# Fitting an antibody Fv to a plasmid stabilization system protein

An exposed hydrophobic loop with charged neighbours poses an awkward chemical problem: a binder has to cover the greasy side chains while accommodating the backbone groups and charges around them. This site on a plasmid stabilization system protein from Hyphomicrobiales was such a surface. All structures here were computed, and every outcome came from a prediction rather than a measurement.

Target sequence: MKLVFDDQALADIENIFRWISQDNAAAAKAVVDRLLGSIELLISFPLIGRVGRESGTFEWVVPRLPYIVVYEIHQHADQVLITAVFHGAQDRSRDTEDSE

Starting Fv: VH: QVQLVQSGAEVKKPGSSVKVSCKASGGTLRNLRINWVRQAPGQGLEWMGGINLDYGIANYAQKFQGRVTITADKSTSTAYMELSSLRSEDTAVYYCARLRRDEETGGVLMDVWGQGTTVTVSS VL: QSVLTQPPSASGTPGQRVTISCSGSSSLMNNGLLNWYQQLPGTAPKLLIYDDDYRPSGVPDRFSGSKSGTSASLAISGLQSEDEADYYCAAISGSSDGNVFGGGIKLTVL

Predicted starting complex, target first:
Amino acid sequence: MKLVFDDQALADIENIFRWISQDNAAAAKAVVDRLLGSIELLISFPLIGRVGRESGTFEWVVPRLPYIVVYEIHQHADQVLITAVFHGAQDRSRDTEDSE
Amino acid sequence: QVQLVQSGAEVKKPGSSVKVSCKASGGTLRNLRINWVRQAPGQGLEWMGGINLDYGIANYAQKFQGRVTITADKSTSTAYMELSSLRSEDTAVYYCARLRRDEETGGVLMDVWGQGTTVTVSS
Amino acid sequence: QSVLTQPPSASGTPGQRVTISCSGSSSLMNNGLLNWYQQLPGTAPKLLIYDDDYRPSGVPDRFSGSKSGTSASLAISGLQSEDEADYYCAAISGSSDGNVFGGGIKLTVL
Repeated sequence: MKLVFDDQALADIENIFRWISQDNAAAAKAVVDRLLGSIELLISFPLIGRVGRESGTFEWVVPRLPYIVVYEIHQHADQVLITAVFHGAQDRSRDTEDSE
Repeated sequence: QVQLVQSGAEVKKPGSSVKVSCKASGGTLRNLRINWVRQAPGQGLEWMGGINLDYGIANYAQKFQGRVTITADKSTSTAYMELSSLRSEDTAVYYCARLRRDEETGGVLMDVWGQGTTVTVSS
Repeated sequence: QSVLTQPPSASGTPGQRVTISCSGSSSLMNNGLLNWYQQLPGTAPKLLIYDDDYRPSGVPDRFSGSKSGTSASLAISGLQSEDEADYYCAAISGSSDGNVFGGGIKLTVL
């Protein structure tokens, strides 16, 4: 699958960079590099996310960072479309996959 | 608790195909992800691919792309792995495992494993 | 090619502490979280440690995981004869390799 970012997702990532850069430009770069590297995991595991709040979307917690990635799976186009990235403090969902 | 039970051992000739089944039972089976891992004799573990049973969407390791087909029957909670054009180096134990996401950390792990299916490819 | 590297074997005596290592590239080790699997002779793998250092319910607290930089360790304190097994580290990759396993370490309890 290919990884594609829409305009909103790119803007969200840029805003994360600018927000952190106010205190530490090197840390901002490190966070964004790790965020992008972690998002690439969805190429191999596109269905590991939970069902998102928006119809047709999925949400995935970025490992060891406070960010949640919103994405769509367009299987016919063989792509994962990243639509947003937001801070996990804004997420109040309690849904877990391992409930039995 | 979820359990995974696989089909029995198979002996195959080179150039043929094998189809291994993995049936899930017990516990909550919603959003079940089944992945396939093989282990050749005396060797380590090797990921082959997986499927989400609810969506029927499969993904494959590049090494196996074109030779492996992973499918599911959602009504029986069963996943299938079919490996074609078998060679002697495909002799291995084939495991299915439930792939799970840790919602708090974003981690990806295999927490429940089937018993394994021995596939022997010999002339 | 995504690779997790483990030494082929380790040994210890009952009651000792042993440390089992795993290393890989920065992308493999740090873009996701690392898991450890135990495989007793003739059995399927079992999840031992997940998310770098978390223990599943039912795994004894003498097993612990850690990760720093491009290296990870599984520590086993109070070594017991039933700990004789193969141990695999594993991580997910954004490449076509997907879920990558280390080569495995055979632990012998003397």

Numbering is sequential along each chain. Binder residues are marked VH or VL, and unmarked residues belong to the target.

In the starting model, VH W47, VH L99 and VL I92 surrounded F45, while CDR-H2 covered L47. VH R33 and VH R101 hydrogen-bonded to the backbone of the same target loop, and both paired with E97. The aspartates of CDR-L2 met R64. Each round began from the reference, meaning the best design up to that point.

## CDR-H3 and the surroundings of F45

Round 1 combined VH E103F with VL Y54Q and was strongly disfavored by the calculation. VH E103 had lain against D95, acid beside acid, and VL Y54 had only grazed R64. Removing a like charge might seem helpful, but the variant could not be placed reliably on the target, so there were no new contacts to interpret and neither substitution could be singled out.

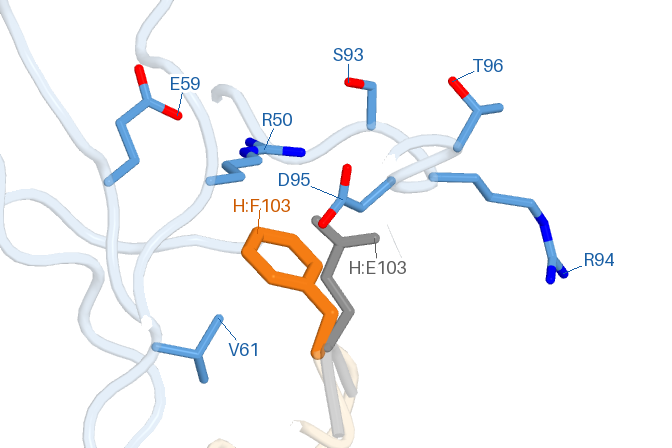
VH E103F near target R50, V61 and D95, with the old side chain in gray, the new one in orange and target residues in blue. Throughout, dashed lines are the polar contacts of just the one model drawn; the text follows the consensus of the predictions, so the two can differ.

In round 2, VL I92M left the predicted stability about unchanged. The CDR-L3 isoleucine had touched L41 and F45, whereas methionine kept only F45. The position seemed to tolerate another hydrophobic shape against that ring. The starting design remained the reference.

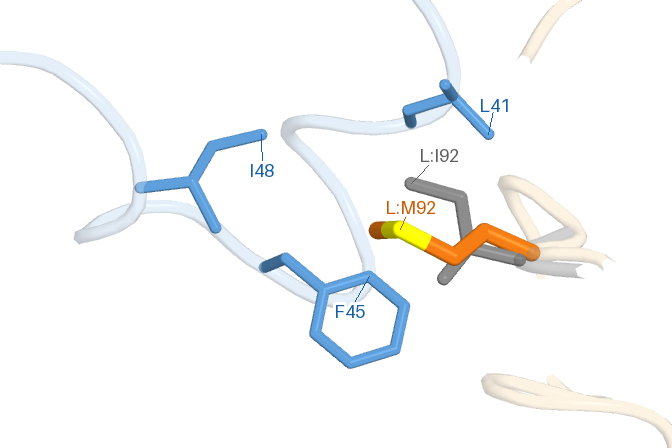
VL I92M beside target L41, F45 and I48.

Round 3 introduced VH Y55S, VH E103R and VL D53T, a set predicted to destabilize the complex severely. Arginine could in principle complement D95, but the accompanying substitutions removed an aromatic ring from L47 and F58 and an acid from R64. Those losses may have mattered, although no trustworthy arrangement emerged to show it.

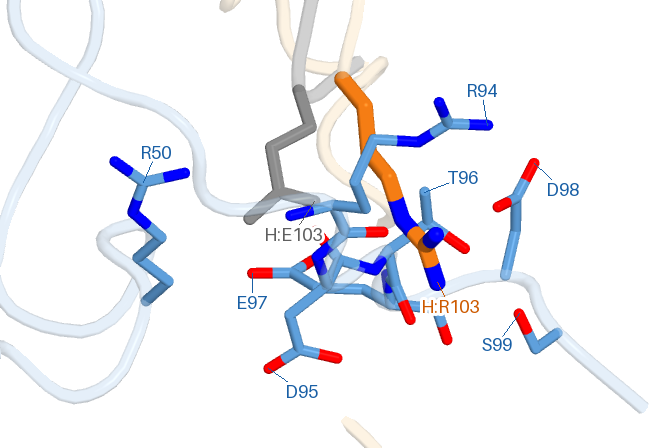
VH E103R, with the variant laid onto the earlier design's pose, near target R50, D95, E97 and D98.

The calculation strongly disfavored round 4, which paired VH G27K with VH E103Y. The CDR-H1 glycine had made no lasting target contact, and the variant's position on the target was uncertain. Every replacement of VH E103 so far had come with other substitutions, so the results did not establish a need for glutamate.

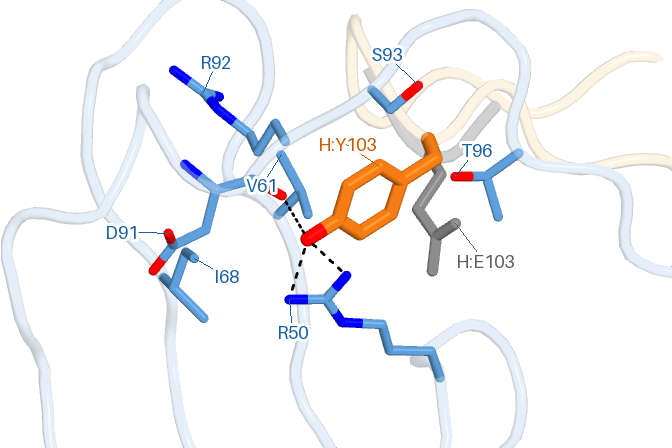
VH E103Y among target R50, V61, I68 and D91.

Round 5, VH N35Y with VH N52V, was neither favored nor disfavored. In CDR-H1, tyrosine rested against F45, which asparagine had scarcely reached, and in CDR-H2 valine preserved the L47 contact. Nearby, VL V100 gained F45 as VH L99 lost it, and VH Y55 exchanged F58 for V51. Packing appeared to have been redistributed with little net benefit, and the pair was not kept.

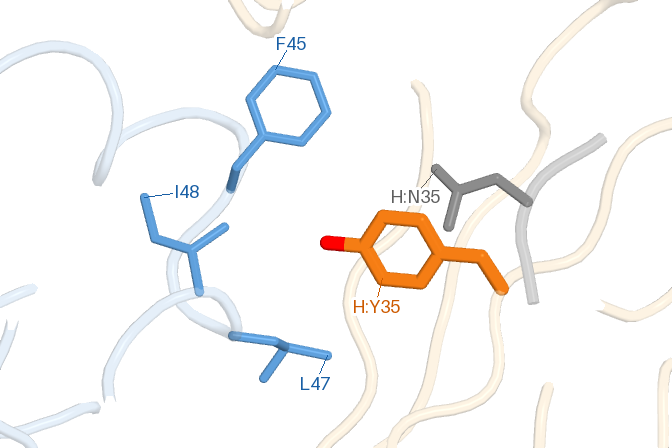
VH N35Y beside target F45, L47 and I48.

## The W60 strand and the R64 loop

In round 6, VH R101Q was predicted to stabilize the complex. The CDR-H3 arginine had stretched along I48, G49, R50 and W60, with a hydrogen bond to the I48 backbone and a salt bridge to E97. Glutamine instead lay against W60 and V61 and hydrogen-bonded to the V61 backbone. A neutral amide probably suited this strand, and it also removed a positive charge from beside R50. Although VL N31 lost its contacts with G37 and S38, this variant became the reference.

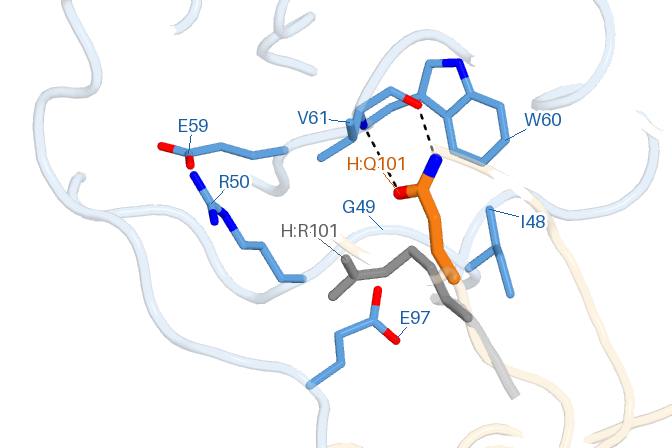
VH R101Q with target I48, R50, W60, V61 and E97.

Round 7 brought together VH G106M, VL L33W and VL G98Q and was heavily disfavored by the calculation. VH G106 had skimmed W60, V61 and P63, VL L33 had rested on P63, and VL G98 had been at the fringe of F45. Each substitution added bulk, so crowding or altered loop geometry was plausible, but the model offered no dependable complex in which to check.

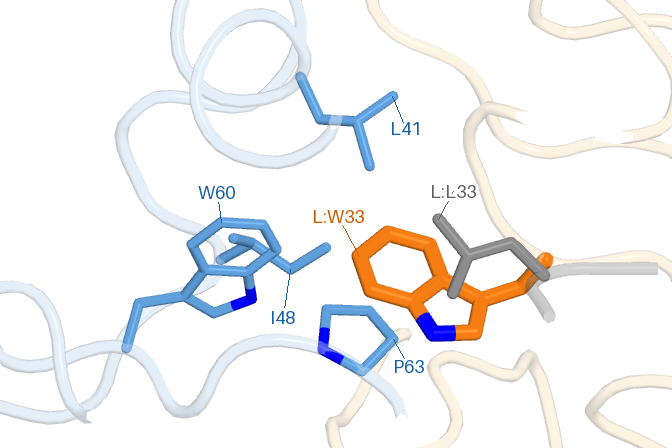
VL L33W near target L41, I48, W60 and P63.

VL Y54F, tried alone in round 8, was predicted to destabilize the complex. The CDR-L2 tyrosine had just brushed R64, and phenylalanine made no consistent contact. The result pointed to a role for the hydroxyl, though so faint a contact did not explain it.

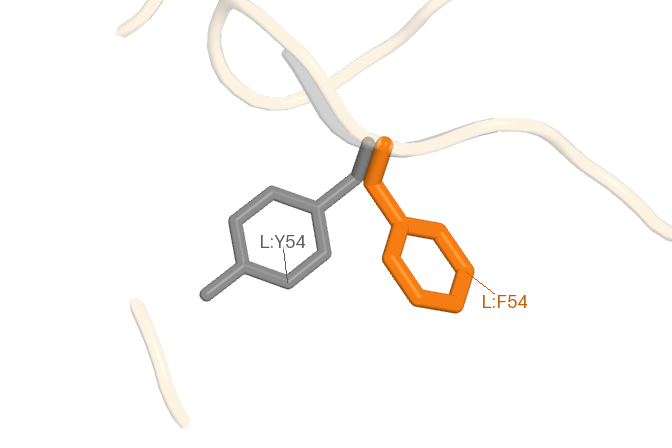
VL Y54F, with the old binder laid onto the new pose and no target residue close enough to be drawn.

Round 9 tested VH Q101Y, which the calculation disfavored. Tyrosine lay against I48 and W60 and hydrogen-bonded to W60, but gave up the V61 backbone bond. The binder also shifted: VH V108 moved from I48 and W60 to L41, and VL L33 left P63. Glutamine's advantage over both arginine and tyrosine suggested that a compact partner for the strand backbone mattered more than side-chain size. VH Q101 stayed.

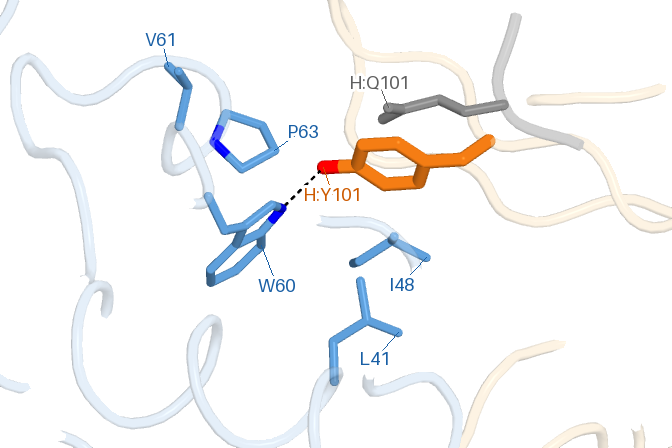
VH Q101Y, with the old binder laid onto the new pose, near target I48, W60 and V61.

## Along the S44 to G49 segment

Round 10 paired VH R33N with VL N99V and was strongly favored by the calculation. In CDR-H1, arginine had hydrogen-bonded to the backbone of I48 and G49, while the shorter asparagine bonded to that of L47. In CDR-L3, valine settled against F45, which the old asparagine had hardly met, and VL S95 gained a backbone hydrogen bond to S44. Better nonpolar cover for F45 and less charge beside the loop could both have helped, but their shares were not separable. Both substitutions entered the reference.

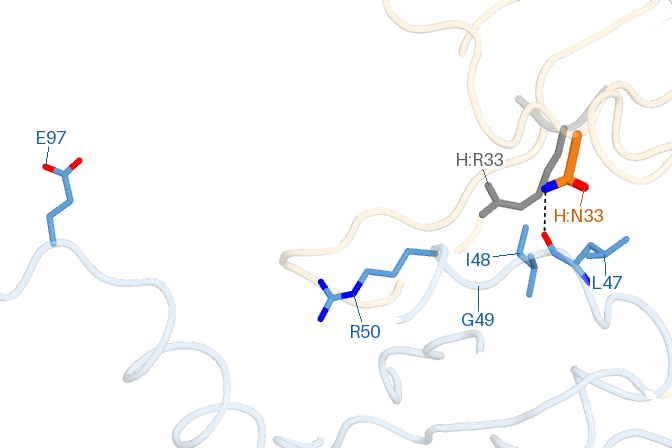
VH R33N alongside target L47, I48, G49 and E97.

In round 11, VH N33M was predicted to destabilize the complex. Methionine made hydrophobic contact with L47 and I48 but could not keep the hydrogen bond to the L47 backbone. Even on this greasy loop, satisfying the backbone was apparently worth more than extra packing, and asparagine was retained.

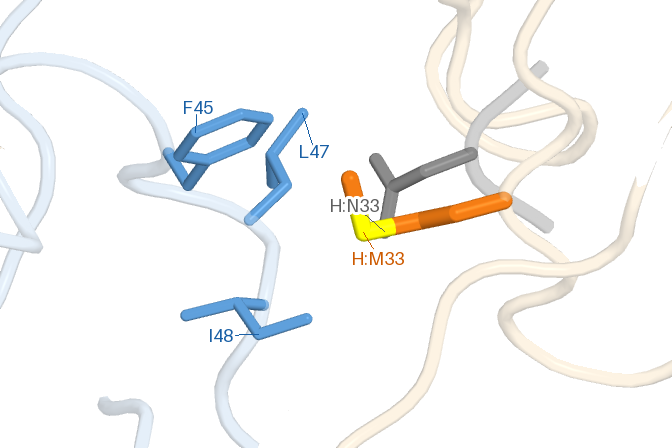
VH N33M next to target F45, L47 and I48.

VL L33A and VL G94S, in round 12, made little difference to the predicted stability. Alanine surrendered the leucine's contacts with L41 and P63. Serine kept the glycine's backbone hydrogen bond to S44 and added contacts with E40 and L41. The effects may have cancelled, or both may have been small, and the reference stood.

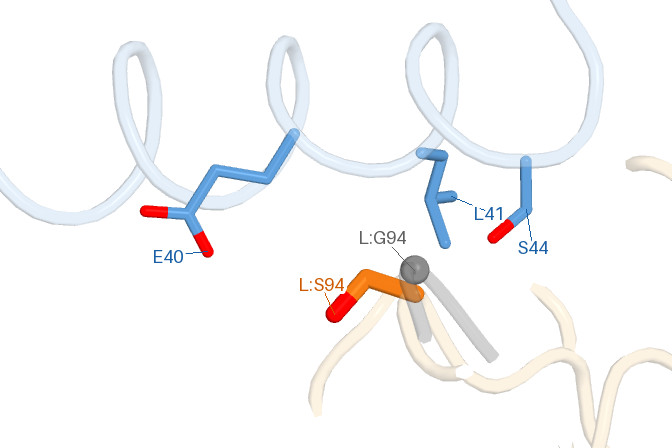
VL G94S beside target E40, L41 and S44.

Round 13 combined VH Y55N, VL Y54L and VL S93D, and the predicted destabilization was large. Asparagine still reached L47 but lost F58, and leucine lost the faint contact with R64. Aspartate only brushed S44, where serine had also grazed L41 and F45. Reduced aromatic cover, the missing hydroxyl seen in round 8 and a new charge near hydrophobic surface were all possible causes.

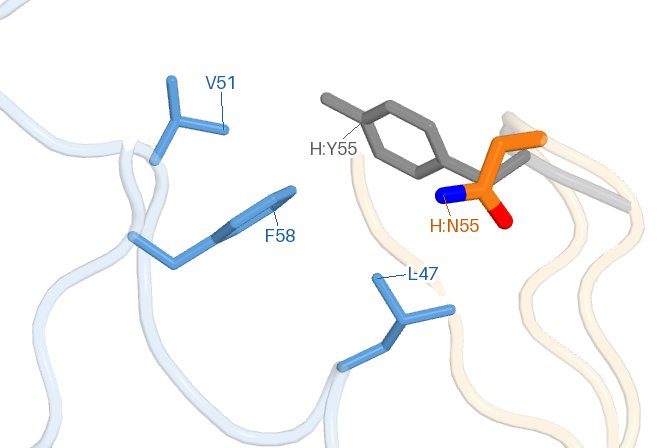
VH Y55N with target L47, V51 and F58.

## The CDR3 loops and the charged rim

Round 14 comprised VH L99I, VH G106R and VL I92F, and the calculation favored it. VH I99 and VL F92 both held F45 while giving up I48 and L41, respectively. VH R106 extended across V61 to form a salt bridge with D95, which glycine could not do, though it also came near the like charge of R50. Elsewhere, VH N33 added packing against L47, while VH N31 lost a hydrogen bond to G49. The ion pair or a better fit around F45 may have driven the gain, and all three substitutions were carried forward.

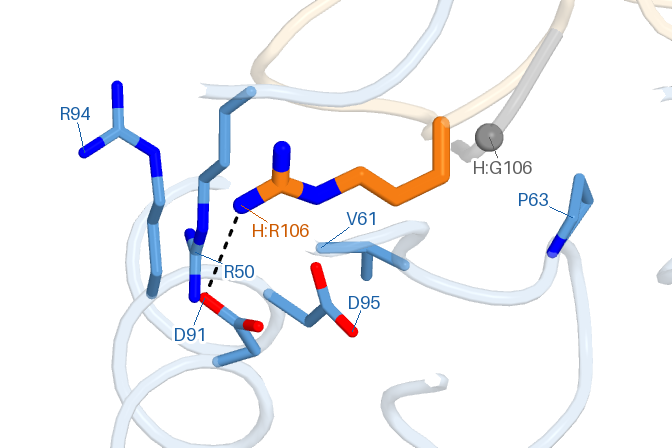
VH G106R among target R50, V61, P63 and D95.

In round 15, VH E103R with VL D53S was neutral in the calculation. VH E103 by then had no persistent contact, and arginine merely grazed D98. Serine lost the salt bridge to R64, while VH R106 gained one to E97, perhaps in compensation. The pair was not kept, but it showed that VH E103R could be tolerated in this setting.

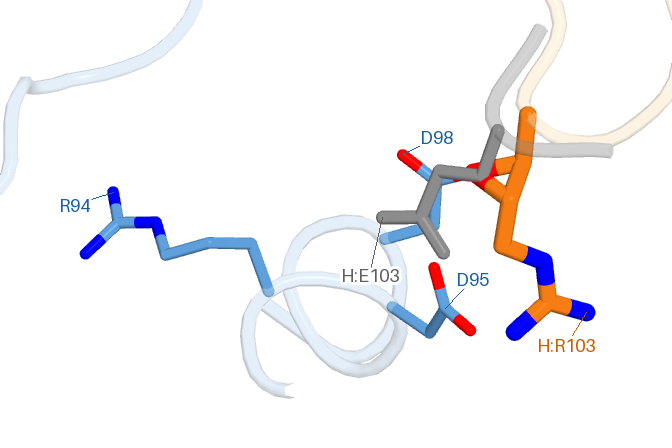
VH E103R near target R94, D95 and D98.

## What this surface asked of a binder

The best design came from round 14 and was strongly favored over the start by the calculation. It carried VH R33N, VH L99I, VH R101Q, VH G106R, VL I92F and VL N99V, and its interface was predicted with confidence.

Final Fv: VH: QVQLVQSGAEVKKPGSSVKVSCKASGGTLRNLNINWVRQAPGQGLEWMGGINLDYGIANYAQKFQGRVTITADKSTSTAYMELSSLRSEDTAVYYCARIRQDEETRGVLMDVWGQGTTVTVSS VL: QSVLTQPPSASGTPGQRVTISCSGSSSLMNNGLLNWYQQLPGTAPKLLIYDDDYRPSGVPDRFSGSKSGTSASLAISGLQSEDEADYYCAAFSGSSDGVVFGGGIKLTVL

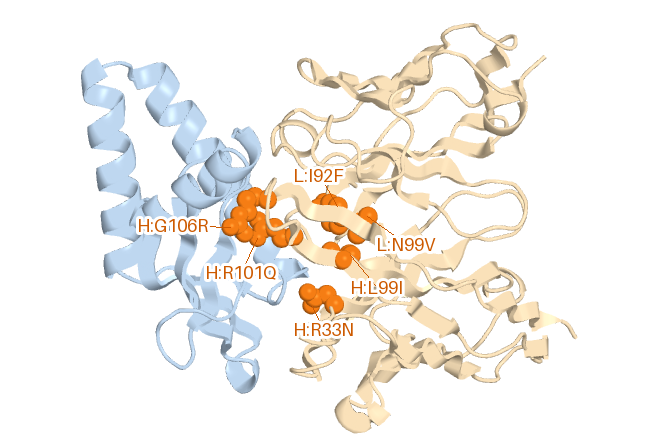
The whole final complex, with the target in pale blue, the binder in pale orange and side chains that differ from the start as orange spheres.

The predictions favored a hydrophobic enclosure for F45, built from VH W47, VH I99, VL F92 and VL V99. Beside it, VH Y55 and VH I57 covered L47, and VH V108 covered I48. They also favored neutral amides facing the target's backbone: VH N33 at L47 and VH Q101 at V61. These had the clearest support from single substitutions. At the rim, the favored design set CDR-L2 aspartates against R64 and VH R106 against D95, although no round isolated either pairing and VL D53 appeared replaceable.

The predictions argued against trading those backbone hydrogen bonds for larger hydrophobic side chains, and against removing the hydroxyl of VL Y54. Shrinking VH Y55, or adding bulk at several tight spots at once, also looked risky, though that evidence came only from combined substitutions.